A tyrosine on a helix, with an aspartate and a second tyrosine about one turn along, marks this site on the FeS cluster biogenesis domain-containing protein from Bacilli. Neighbouring strands and loops complete the surface, and the binder is a nanobody (VHH).

Target sequence: MVLKITAAAQEKIQKQMTTDQALLLDLNDGVGPFSKVGFCSLDTDFRLLIVPNDADLKSYTETFDSEMGPIHYKAYTADYFDGHEVLDLDEKRQVLTLVNNSGVVDNRVPIIVFDHEKITE

Starting nanobody: QLQLVESGGGLVQAGGSLRLSCTASGSTYSMGWFRQGPGKEREFVASIRVSDGKIYYADSVKGRFTISRDNAKNTLYLQMNSLKSEDTAVYYCAAFVSGSGRQKYIHWGKGTRVTVSS

Backbone model:
């Protein structure tokens, strides 16, 4: 599956990256090593995660092909995708948006950086 | 509103089989099974996408578990064969609720316990 990342979105993401990092498109649902944040939330949303390249990606078994290389995601979250996903930058709000042919998948996709000391944010 | 009622859990010997059921009230959703073993985090097991019936399995259960759905009864099934001790967990039925914008969430059932003894 392909994820298009616009040039503006790529630049915003790249500014937060260092070398040897992986990118995840994560639904914050409490499943997987990067989605566990205490008690269950009634609100879930998509996040773009920047994680160490050697992190255990356990639940993130699927990938998009993209301009920035593979984007890992949890297989069952593909229920929200139609195969025409675009990660774009809202220039006014300076936040990422995820859209497809059906419309807006998520109008606010924060970038979250994890390192070895912040695995459970 | 939306309620998920699981059944079919129990005690079974390694190598044995169980069939879990989950009856949903209300609208038809994409649905799946998750599990949480003792001292472990909740993990994905299997799901069916409502739009096209596409099925996903975790690698740890592929070839042993079969997910299926009876749309007329709004009932999700998990046939578990060749059970191993590491399959011991509380199994949760889940519905993937969707709306516009940020109204995407997983609705969880109460769970049904499966214990696989050696």
């Amino acid at each position: 599956m392909v994820l298009k990342i616009t040039a503006a979105a790529q630049e915003k993401i790249q500014k937060q990256m260092t070398t040897d990092q992986a990118l995840l498109l994560d639904l914050n649902d409490g499943v997987g090593p990067f989605s566990k944040v205490g008690f269950c939330s009634l609100d879930t949303d998509f996040r773009l995660l920047i994680v160490p390249n050697d992190a255990d990606l356990k639940s993130y078994t699927e990938t998009f092909d993209s301009e920035m290389g593979p984007i890992h995601y949890k297989a069952y979250t593909a229920d929200y995708f139609d195969g025409h996903e675009v990660l774009d930058l809202d220039e006014k709000r300076q936040v990422l948006t995820l859209v497809n042919n059906s419309g807006v998948v998520d109008n606010r996709v924060p970038i979250i950086v994890f390192d070895h000391e912040k695995i459970t944010e | 509103q939306l309620q998920l009622v699981e059944s079919g859990g129990g005690l079974v010997q390694a190598g044995g089989s169980l069939r879990l059921s989950c009856t949903a009230s209300g609208s038809t959703y994409s649905m799946g099974w998750f599990r949480q073993g003792p001292g472990k985090e909740r993990e994905f097991v299997a799901s069916i996408r409502v739009s096209d019936g596409k099925i996903y399995y975790a690698d740890s259960v592929k070839g042993r578990f079969t997910i299926s759905r009876d749309n007329a009864k709004n009932t999700l099934y998990l046939q578990m064969n060749s059970l191993k001790s590491e399959d011991t967990a509380v199994y949760y039925c889940a519905a993937f609720v969707s709306g516009s914008g940020r109204q995407k969430y997983i609705h969880w059932g109460k769970g049904t316990r499966v214990t696989v003894s050696s």

Every structure and every verdict on binding here comes from computational prediction, with nothing measured. Residues are numbered sequentially along each chain, not by an antibody scheme. All mutations are in the binder, and each step is made on, and compared with, the best design so far.

## Step 1: positions 30 and 104

Binder Ser30 hydrogen-bonds to target Asp79, while binder Lys104 lies against target Tyr80 and Val105 and forms backbone-involving hydrogen bonds with Thr44 and Val105. What do p.Ser30His and p.Lys104Ile do together?

Result: Predicted affinity falls sharply, and the binder cannot be placed reliably. Neither mutation can be blamed alone.

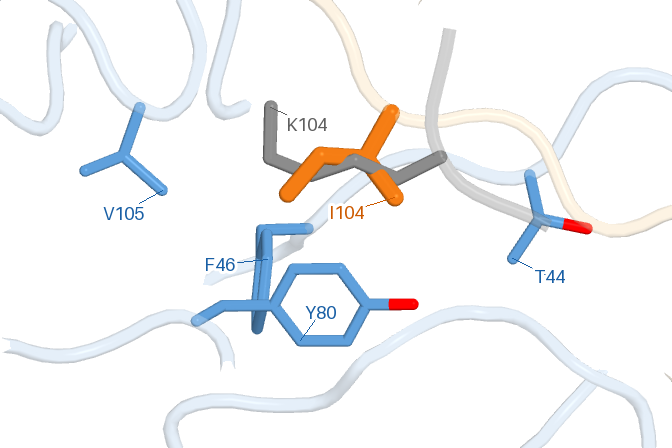
Close-up of p.Lys104Ile, with the old side chain gray, the new one orange, and target Thr44, Phe46, Tyr80 and Val105 blue. Throughout, dashed lines are the polar contacts of just the one model drawn; only those that persist from model to model count as bonds in the text.

## Step 2: position 96

Binder Phe96 rests against Tyr76 and Asp79 on the target helix. What follows from p.Phe96Gly?

Result: The mutation is predicted to be severely damaging, leaving no dependable pose. Removing the side chain probably leaves a gap beside the helix.

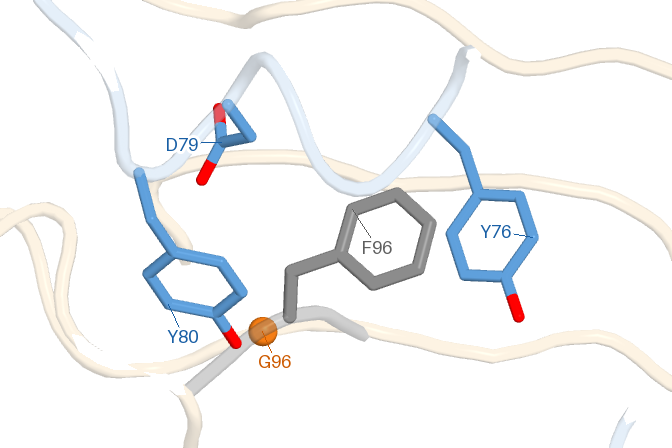
p.Phe96Gly laid onto the earlier design's pose, with target Tyr76, Asp79 and Tyr80.

## Step 3: position 104

Binder Lys104 reaches target Thr44, Tyr80 and Val105. How does p.Lys104Gly fare?

Result: Predicted affinity is lower, and the binder's placement is uncertain. Lysine's long chain and terminal amine likely supply a combination of packing and hydrogen bonding that glycine cannot.

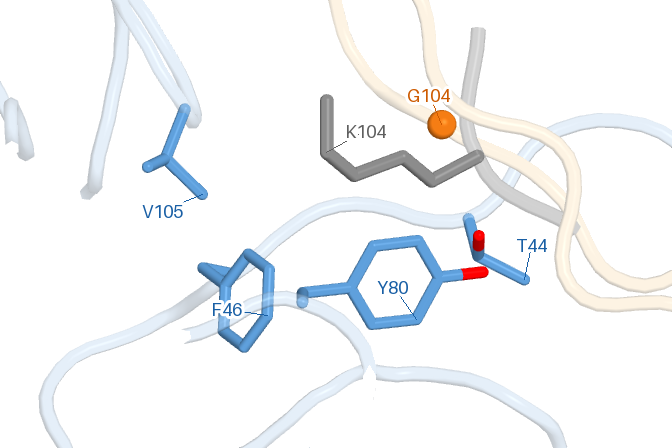
p.Lys104Gly beside target Thr44, Phe46, Tyr80 and Val105.

## Step 4: position 106

Binder Ile106 sits against Asp29 in a target loop. What is the effect of p.Ile106Asn?

Result: It is predicted to impair binding greatly, and no convincing complex emerges. The two side chains are similar in size, so nonpolar character may matter here.

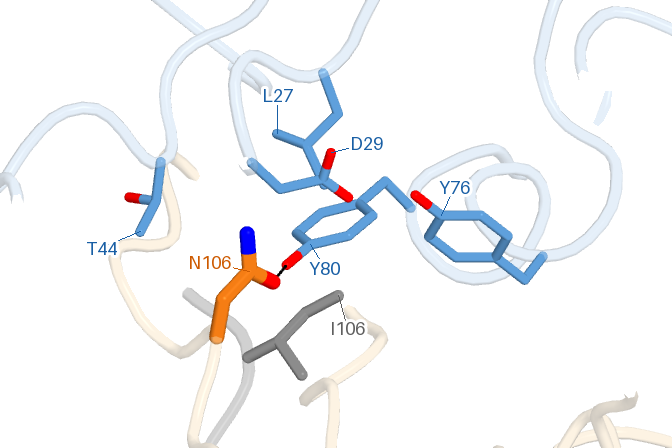
p.Ile106Asn among target Leu27, Asp29, Thr44, Tyr76 and Tyr80.

## Step 5: positions 30 and 97

Binder Ser30 hydrogen-bonds to target Asp79, and the backbone of binder Val97 to target Tyr80. What happens with p.Ser30His plus p.Val97Ile?

Result: The pair is predicted to be damaging. There is no trustworthy pose to explain why, and the two effects cannot be separated.

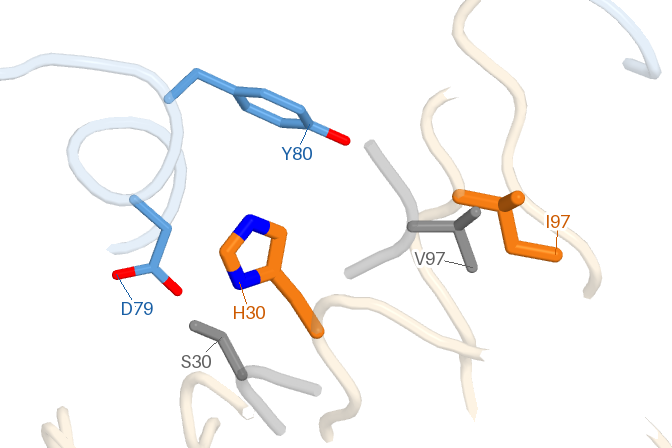
p.Ser30His and p.Val97Ile with target Asp79 and Tyr80.

## Step 6: position 96

The ring of binder Phe96 meets target Tyr76 and Asp79. How does p.Phe96Glu compare?

Result: Predicted affinity is far lower, and the docking is unresolved. A carboxylate probably replaces the ring's packing poorly and may repel target Asp79. The starting nanobody remains the best design so far.

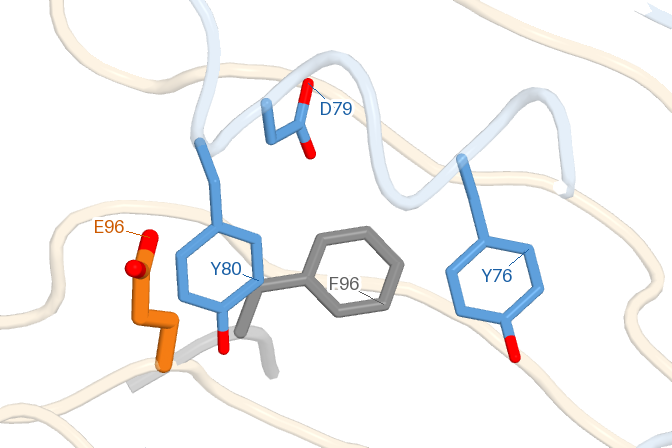
p.Phe96Glu near target Tyr76, Asp79 and Tyr80.

## Step 7: position 56

Binder Tyr56 touches Ala75 on the target helix. What does p.Tyr56His do?

Result: Predicted affinity rises greatly, and the mutation is carried forward. His56 keeps the Ala75 contact, reaches target Tyr76 and hydrogen-bonds to target Asp79. Binder Tyr29 and Phe96 gain contact with target Tyr80, while binder Arg49 loses its hydrogen bond to the backbone of target Ala78. The smaller ring plausibly puts a donor at a suitable distance from the aspartate.

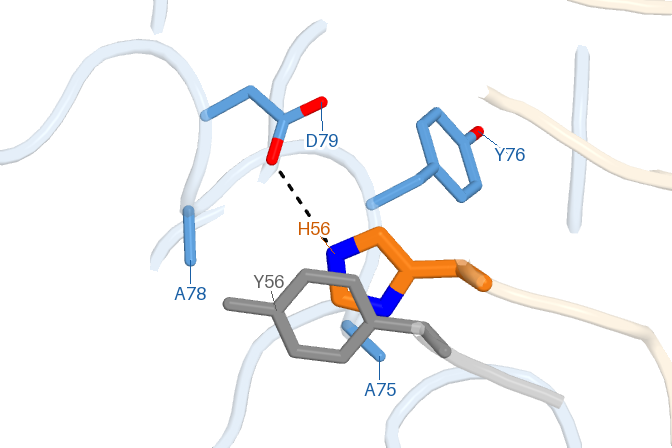
p.Tyr56His with target Ala75, Tyr76, Ala78 and Asp79.

## Step 8: position 47

Binder Ser47 only grazes target Tyr76 and Asp79. What comes of p.Ser47Lys?

Result: Lysine is predicted to be highly damaging, with no settled binding pose. Although its charge complements the aspartate, there may be too little room for a long side chain.

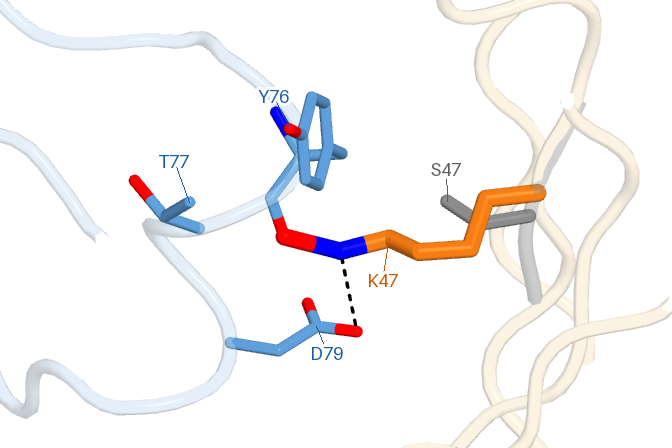
p.Ser47Lys near target Tyr76, Thr77 and Asp79.

## Step 9: position 96

Binder Phe96 now lies against target Tyr76 and Tyr80. How does the design respond to p.Phe96Met?

Result: The mutation is predicted to be tolerated, with essentially no change, so Phe96 stays. Methionine touches both tyrosines and target Asp79, suggesting that nonpolar bulk can stand in for the ring.

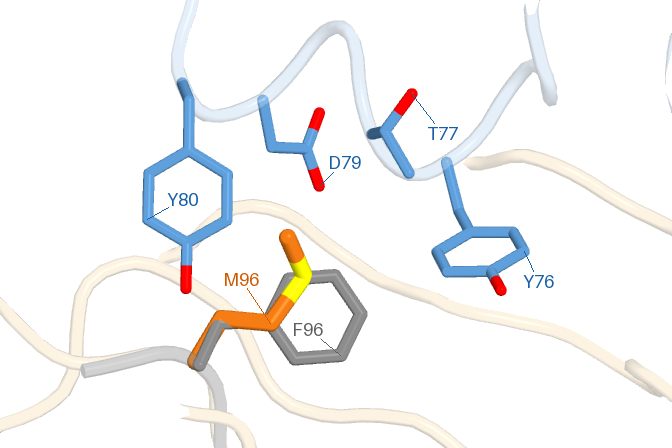
p.Phe96Met beside target Tyr76, Thr77, Asp79 and Tyr80.

## Step 10: position 30

Binder Ser30 both touches and hydrogen-bonds to target Asp79. What does p.Ser30Asn bring?

Result: Predicted affinity falls steeply, and the pose becomes unreliable. Asparagine can also donate hydrogen bonds, so serine's size or geometry probably matters.

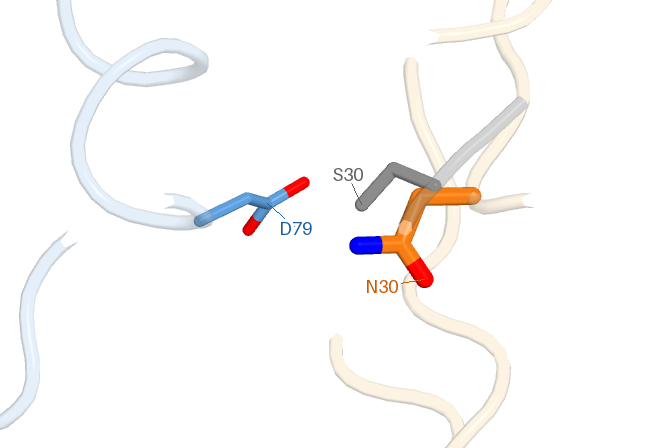
p.Ser30Asn next to target Asp79.

## Step 11: positions 30 and 49

Binder Ser30 and Arg49 both contact target Asp79. What is the outcome of p.Ser30Arg with p.Arg49Gln?

Result: Together they are predicted to impair binding severely, and no clear arrangement is found. Crowding at position 30 or lost charge at position 49 could contribute.

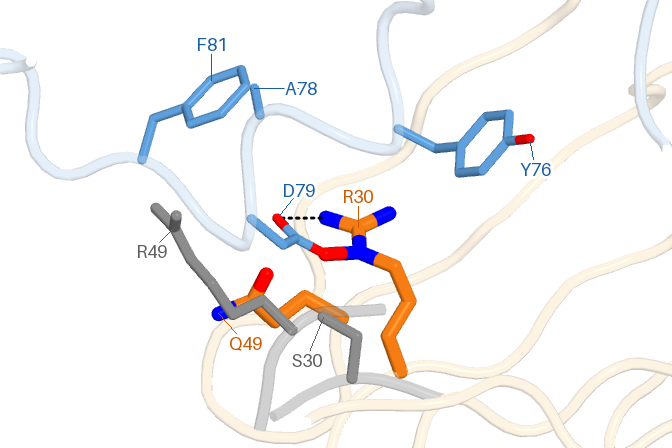
p.Ser30Arg and p.Arg49Gln with target Tyr76, Ala78, Asp79 and Phe81.

## Step 12: position 49

Binder Arg49 leans on target Asp79. Where does p.Arg49Lys leave the design?

Result: Predicted affinity is about the same, and Arg49 is retained. Lysine also meets the aspartate, so either long, positive side chain seems to serve.

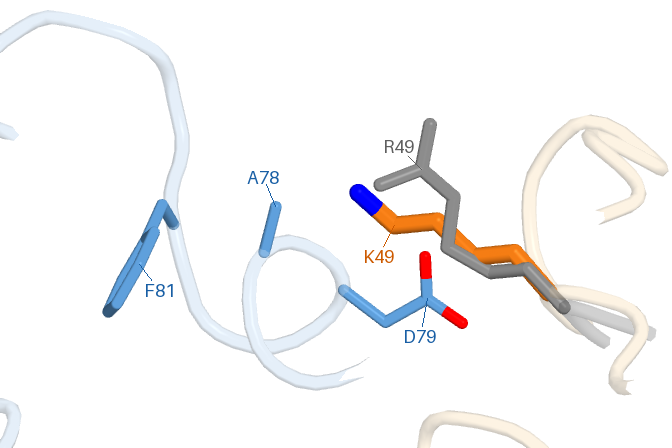
p.Arg49Lys near target Ala78, Asp79 and Phe81.

## Step 13: position 30

Binder Ser30 still has its hydrogen bond to target Asp79. What about p.Ser30Gln?

Result: With glutamine, predicted affinity is much lower and the complex is poorly defined. As with asparagine, a larger polar group seems unable to reproduce serine's fit.

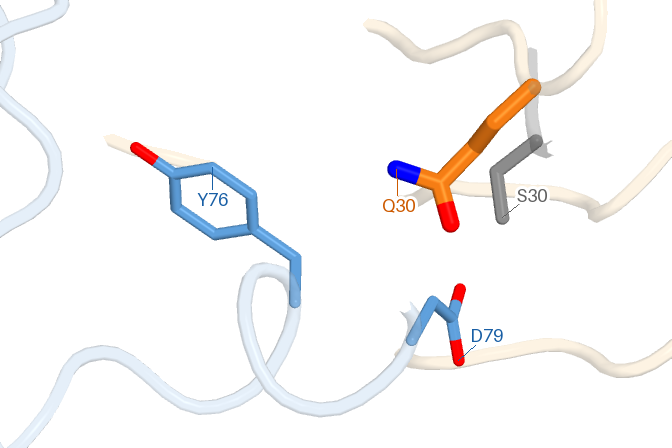
p.Ser30Gln beside target Tyr76 and Asp79.

## Step 14: position 102

Binder Arg102, salt-bridged to target Asp45 in the starting design, now rests on target Val104. What follows from p.Arg102Ser?

Result: The mutation is predicted to be advantageous and joins His56 in the best design so far. Serine only brushes target Val104 and Val105, so its contacts do not explain the gain. Possibly the large, flexible arginine costs more to accommodate than it contributes.

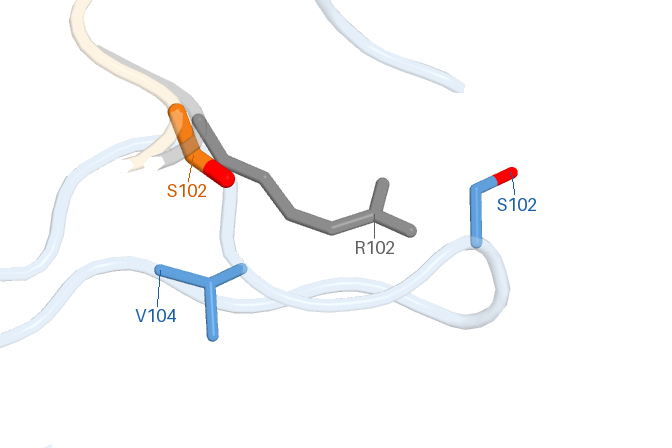
Binder p.Arg102Ser with the target's own Ser102 and Val104.

## Step 15: position 106

Binder Ile106 nestles against target Leu27 and Asp29. How does p.Ile106Tyr fare?

Result: It is predicted to be strongly damaging. Tyr106 touches and hydrogen-bonds to target Tyr76 (at its backbone) and Asp79, but the binder shifts. Binder Arg42 now meets target Val31 and Gly32, while binder Tyr29, Ser30 and Arg49 lose packing against the helix. The ring is probably too large for the original fit, and the new bonds do not appear to compensate.

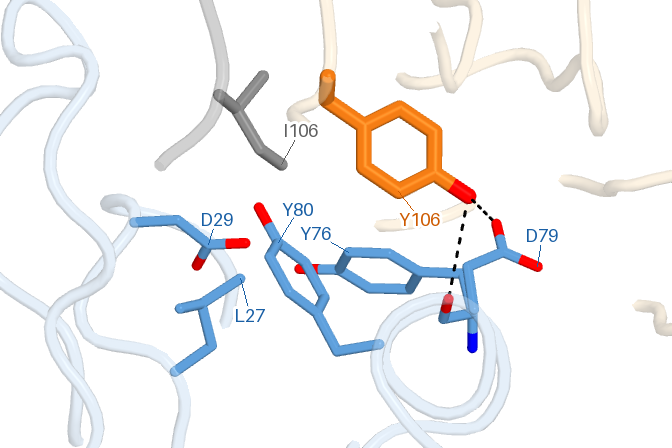
p.Ile106Tyr among target Leu27, Asp29, Tyr76, Asp79 and Tyr80.

## Step 16: positions 29 and 96

Binder Tyr29 touches target Tyr80, and binder Phe96 touches target Tyr76 and Tyr80. What do p.Tyr29Asp and p.Phe96Tyr do together?

Result: The pair is predicted to improve binding, and both are carried forward. Tyr96 lies against target Leu27 and Tyr76 and hydrogen-bonds to target Asp29, while the binder's own Asp29 has no consistent partner.

Elsewhere, binder Ser102 gains contact with target Asp106 and a hydrogen bond to the backbone of target Asn107, and binder Lys104 pairs backbones with target Thr44. Binder Val97 and Tyr105 lose backbone hydrogen bonds to target Tyr80, and binder Ser30 loses packing against target Asp79. The added hydroxyl is a plausible cause of the gain, but this step alone cannot assign credit.

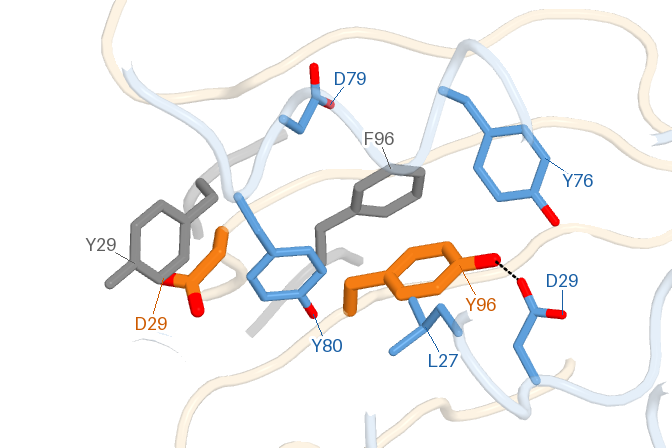
p.Phe96Tyr and p.Tyr29Asp with target Leu27, Asp29, Tyr76, Asp79 and Tyr80.

## Step 17: positions 30 and 105

Binder Ser30 hydrogen-bonds to target Asp79, and binder Tyr105 rests on Asp43 in a target strand. What happens with p.Ser30Trp plus p.Tyr105Leu?

Result: Predicted affinity falls a long way. Trp30 touches target Tyr76, Asp79 and Tyr80 but lacks serine's hydrogen bond. Leu105 scarcely reaches target Leu42, and binder Ile106 loses its backbone pairing with that residue. Either mutation, or both, could be responsible.

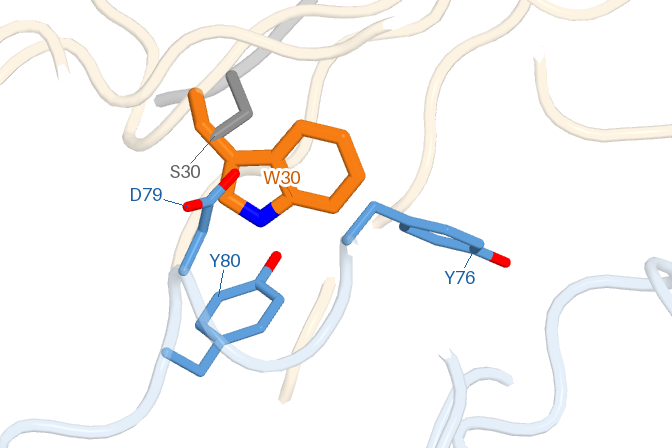
p.Ser30Trp beside target Tyr76, Asp79 and Tyr80.

## Step 18: position 96

Binder Tyr96 contacts target Leu27 and Tyr76 and hydrogen-bonds to target Asp29. What is the effect of p.Tyr96Phe?

Result: Removing the hydroxyl is predicted to impair binding greatly, so Tyr96 stays. Phenylalanine lies against target Tyr76 and Tyr80, with no bond to target Asp29. Binder Arg49 loses a hydrogen bond to the backbone of target Asp79, and binder Ser102 lets go of target Asp106 and Asn107. Because the binder's Asp29 is unchanged, this points to Tyr96 as the source of the gain in step 16.

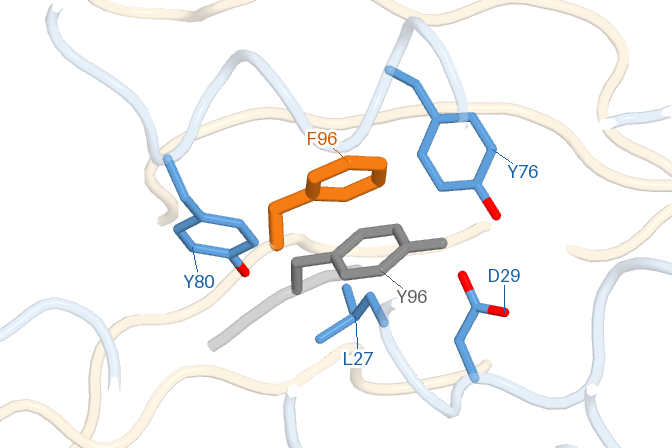
p.Tyr96Phe with target Leu27, Asp29, Tyr76 and Tyr80.

## Step 19: position 106

Binder Ile106 touches target Asp29 and pairs backbones with target Leu42. How does p.Ile106Glu compare?

Result: Predicted affinity is far lower, and no credible pose remains. Glutamate likely sacrifices nonpolar packing while bringing a negative charge close to the aspartate.

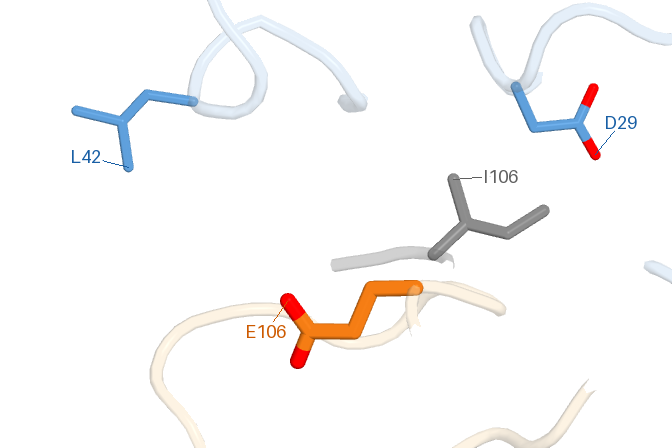
p.Ile106Glu near target Asp29 and Leu42.

## What this target wants

The best design overall comes from step 16 and carries p.Tyr29Asp, p.Tyr56His, p.Phe96Tyr and p.Arg102Ser. Its predicted affinity is far higher than the starting nanobody's, and its interface is modelled with confidence.

Final nanobody: QLQLVESGGGLVQAGGSLRLSCTASGSTDSMGWFRQGPGKEREFVASIRVSDGKIHYADSVKGRFTISRDNAKNTLYLQMNSLKSEDTAVYYCAAYVSGSGSQKYIHWGKGTRVTVSS

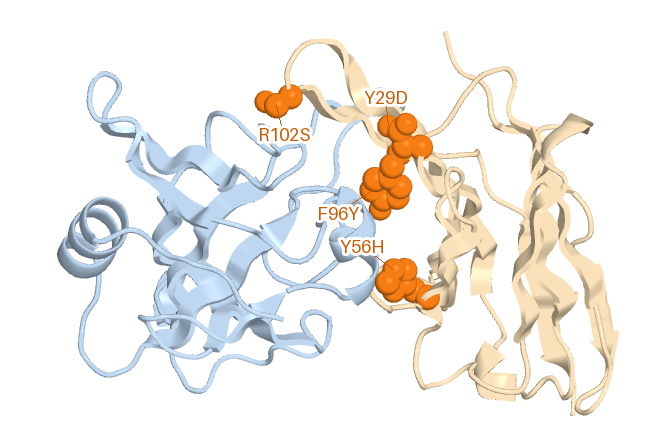
The whole final complex, with the target pale blue, the binder pale orange, and side chains that differ from the start as orange spheres.

The predictions favor a binder that surrounds target Asp79 with well-fitted polar partners: a small serine at position 30, histidine at 56 and a long, positive side chain at 49. They also favor aromatic packing around target Tyr76, supplied by binder Tyr96 and by the untested Phe34 and Phe44. At position 96, methionine matches phenylalanine, but tyrosine does best, probably because its hydroxyl reaches target Asp29.

Further along the binder, the predictions prefer serine over arginine at 102, lysine at 104 and a compact, nonpolar isoleucine at 106. In the final model, Lys104 lies against target Phe46 and Tyr80 and forms a salt bridge with target Asp106, while the backbones of binder positions 104 and 106 pair with target Thr44 and Leu42.

The changes to avoid, on these predictions, are larger residues at binder position 30, lysine at 47, glycine at 96 or 104, glutamate at 96 or 106, and asparagine or tyrosine at 106. New contacts appear to help only when they preserve the fit around them.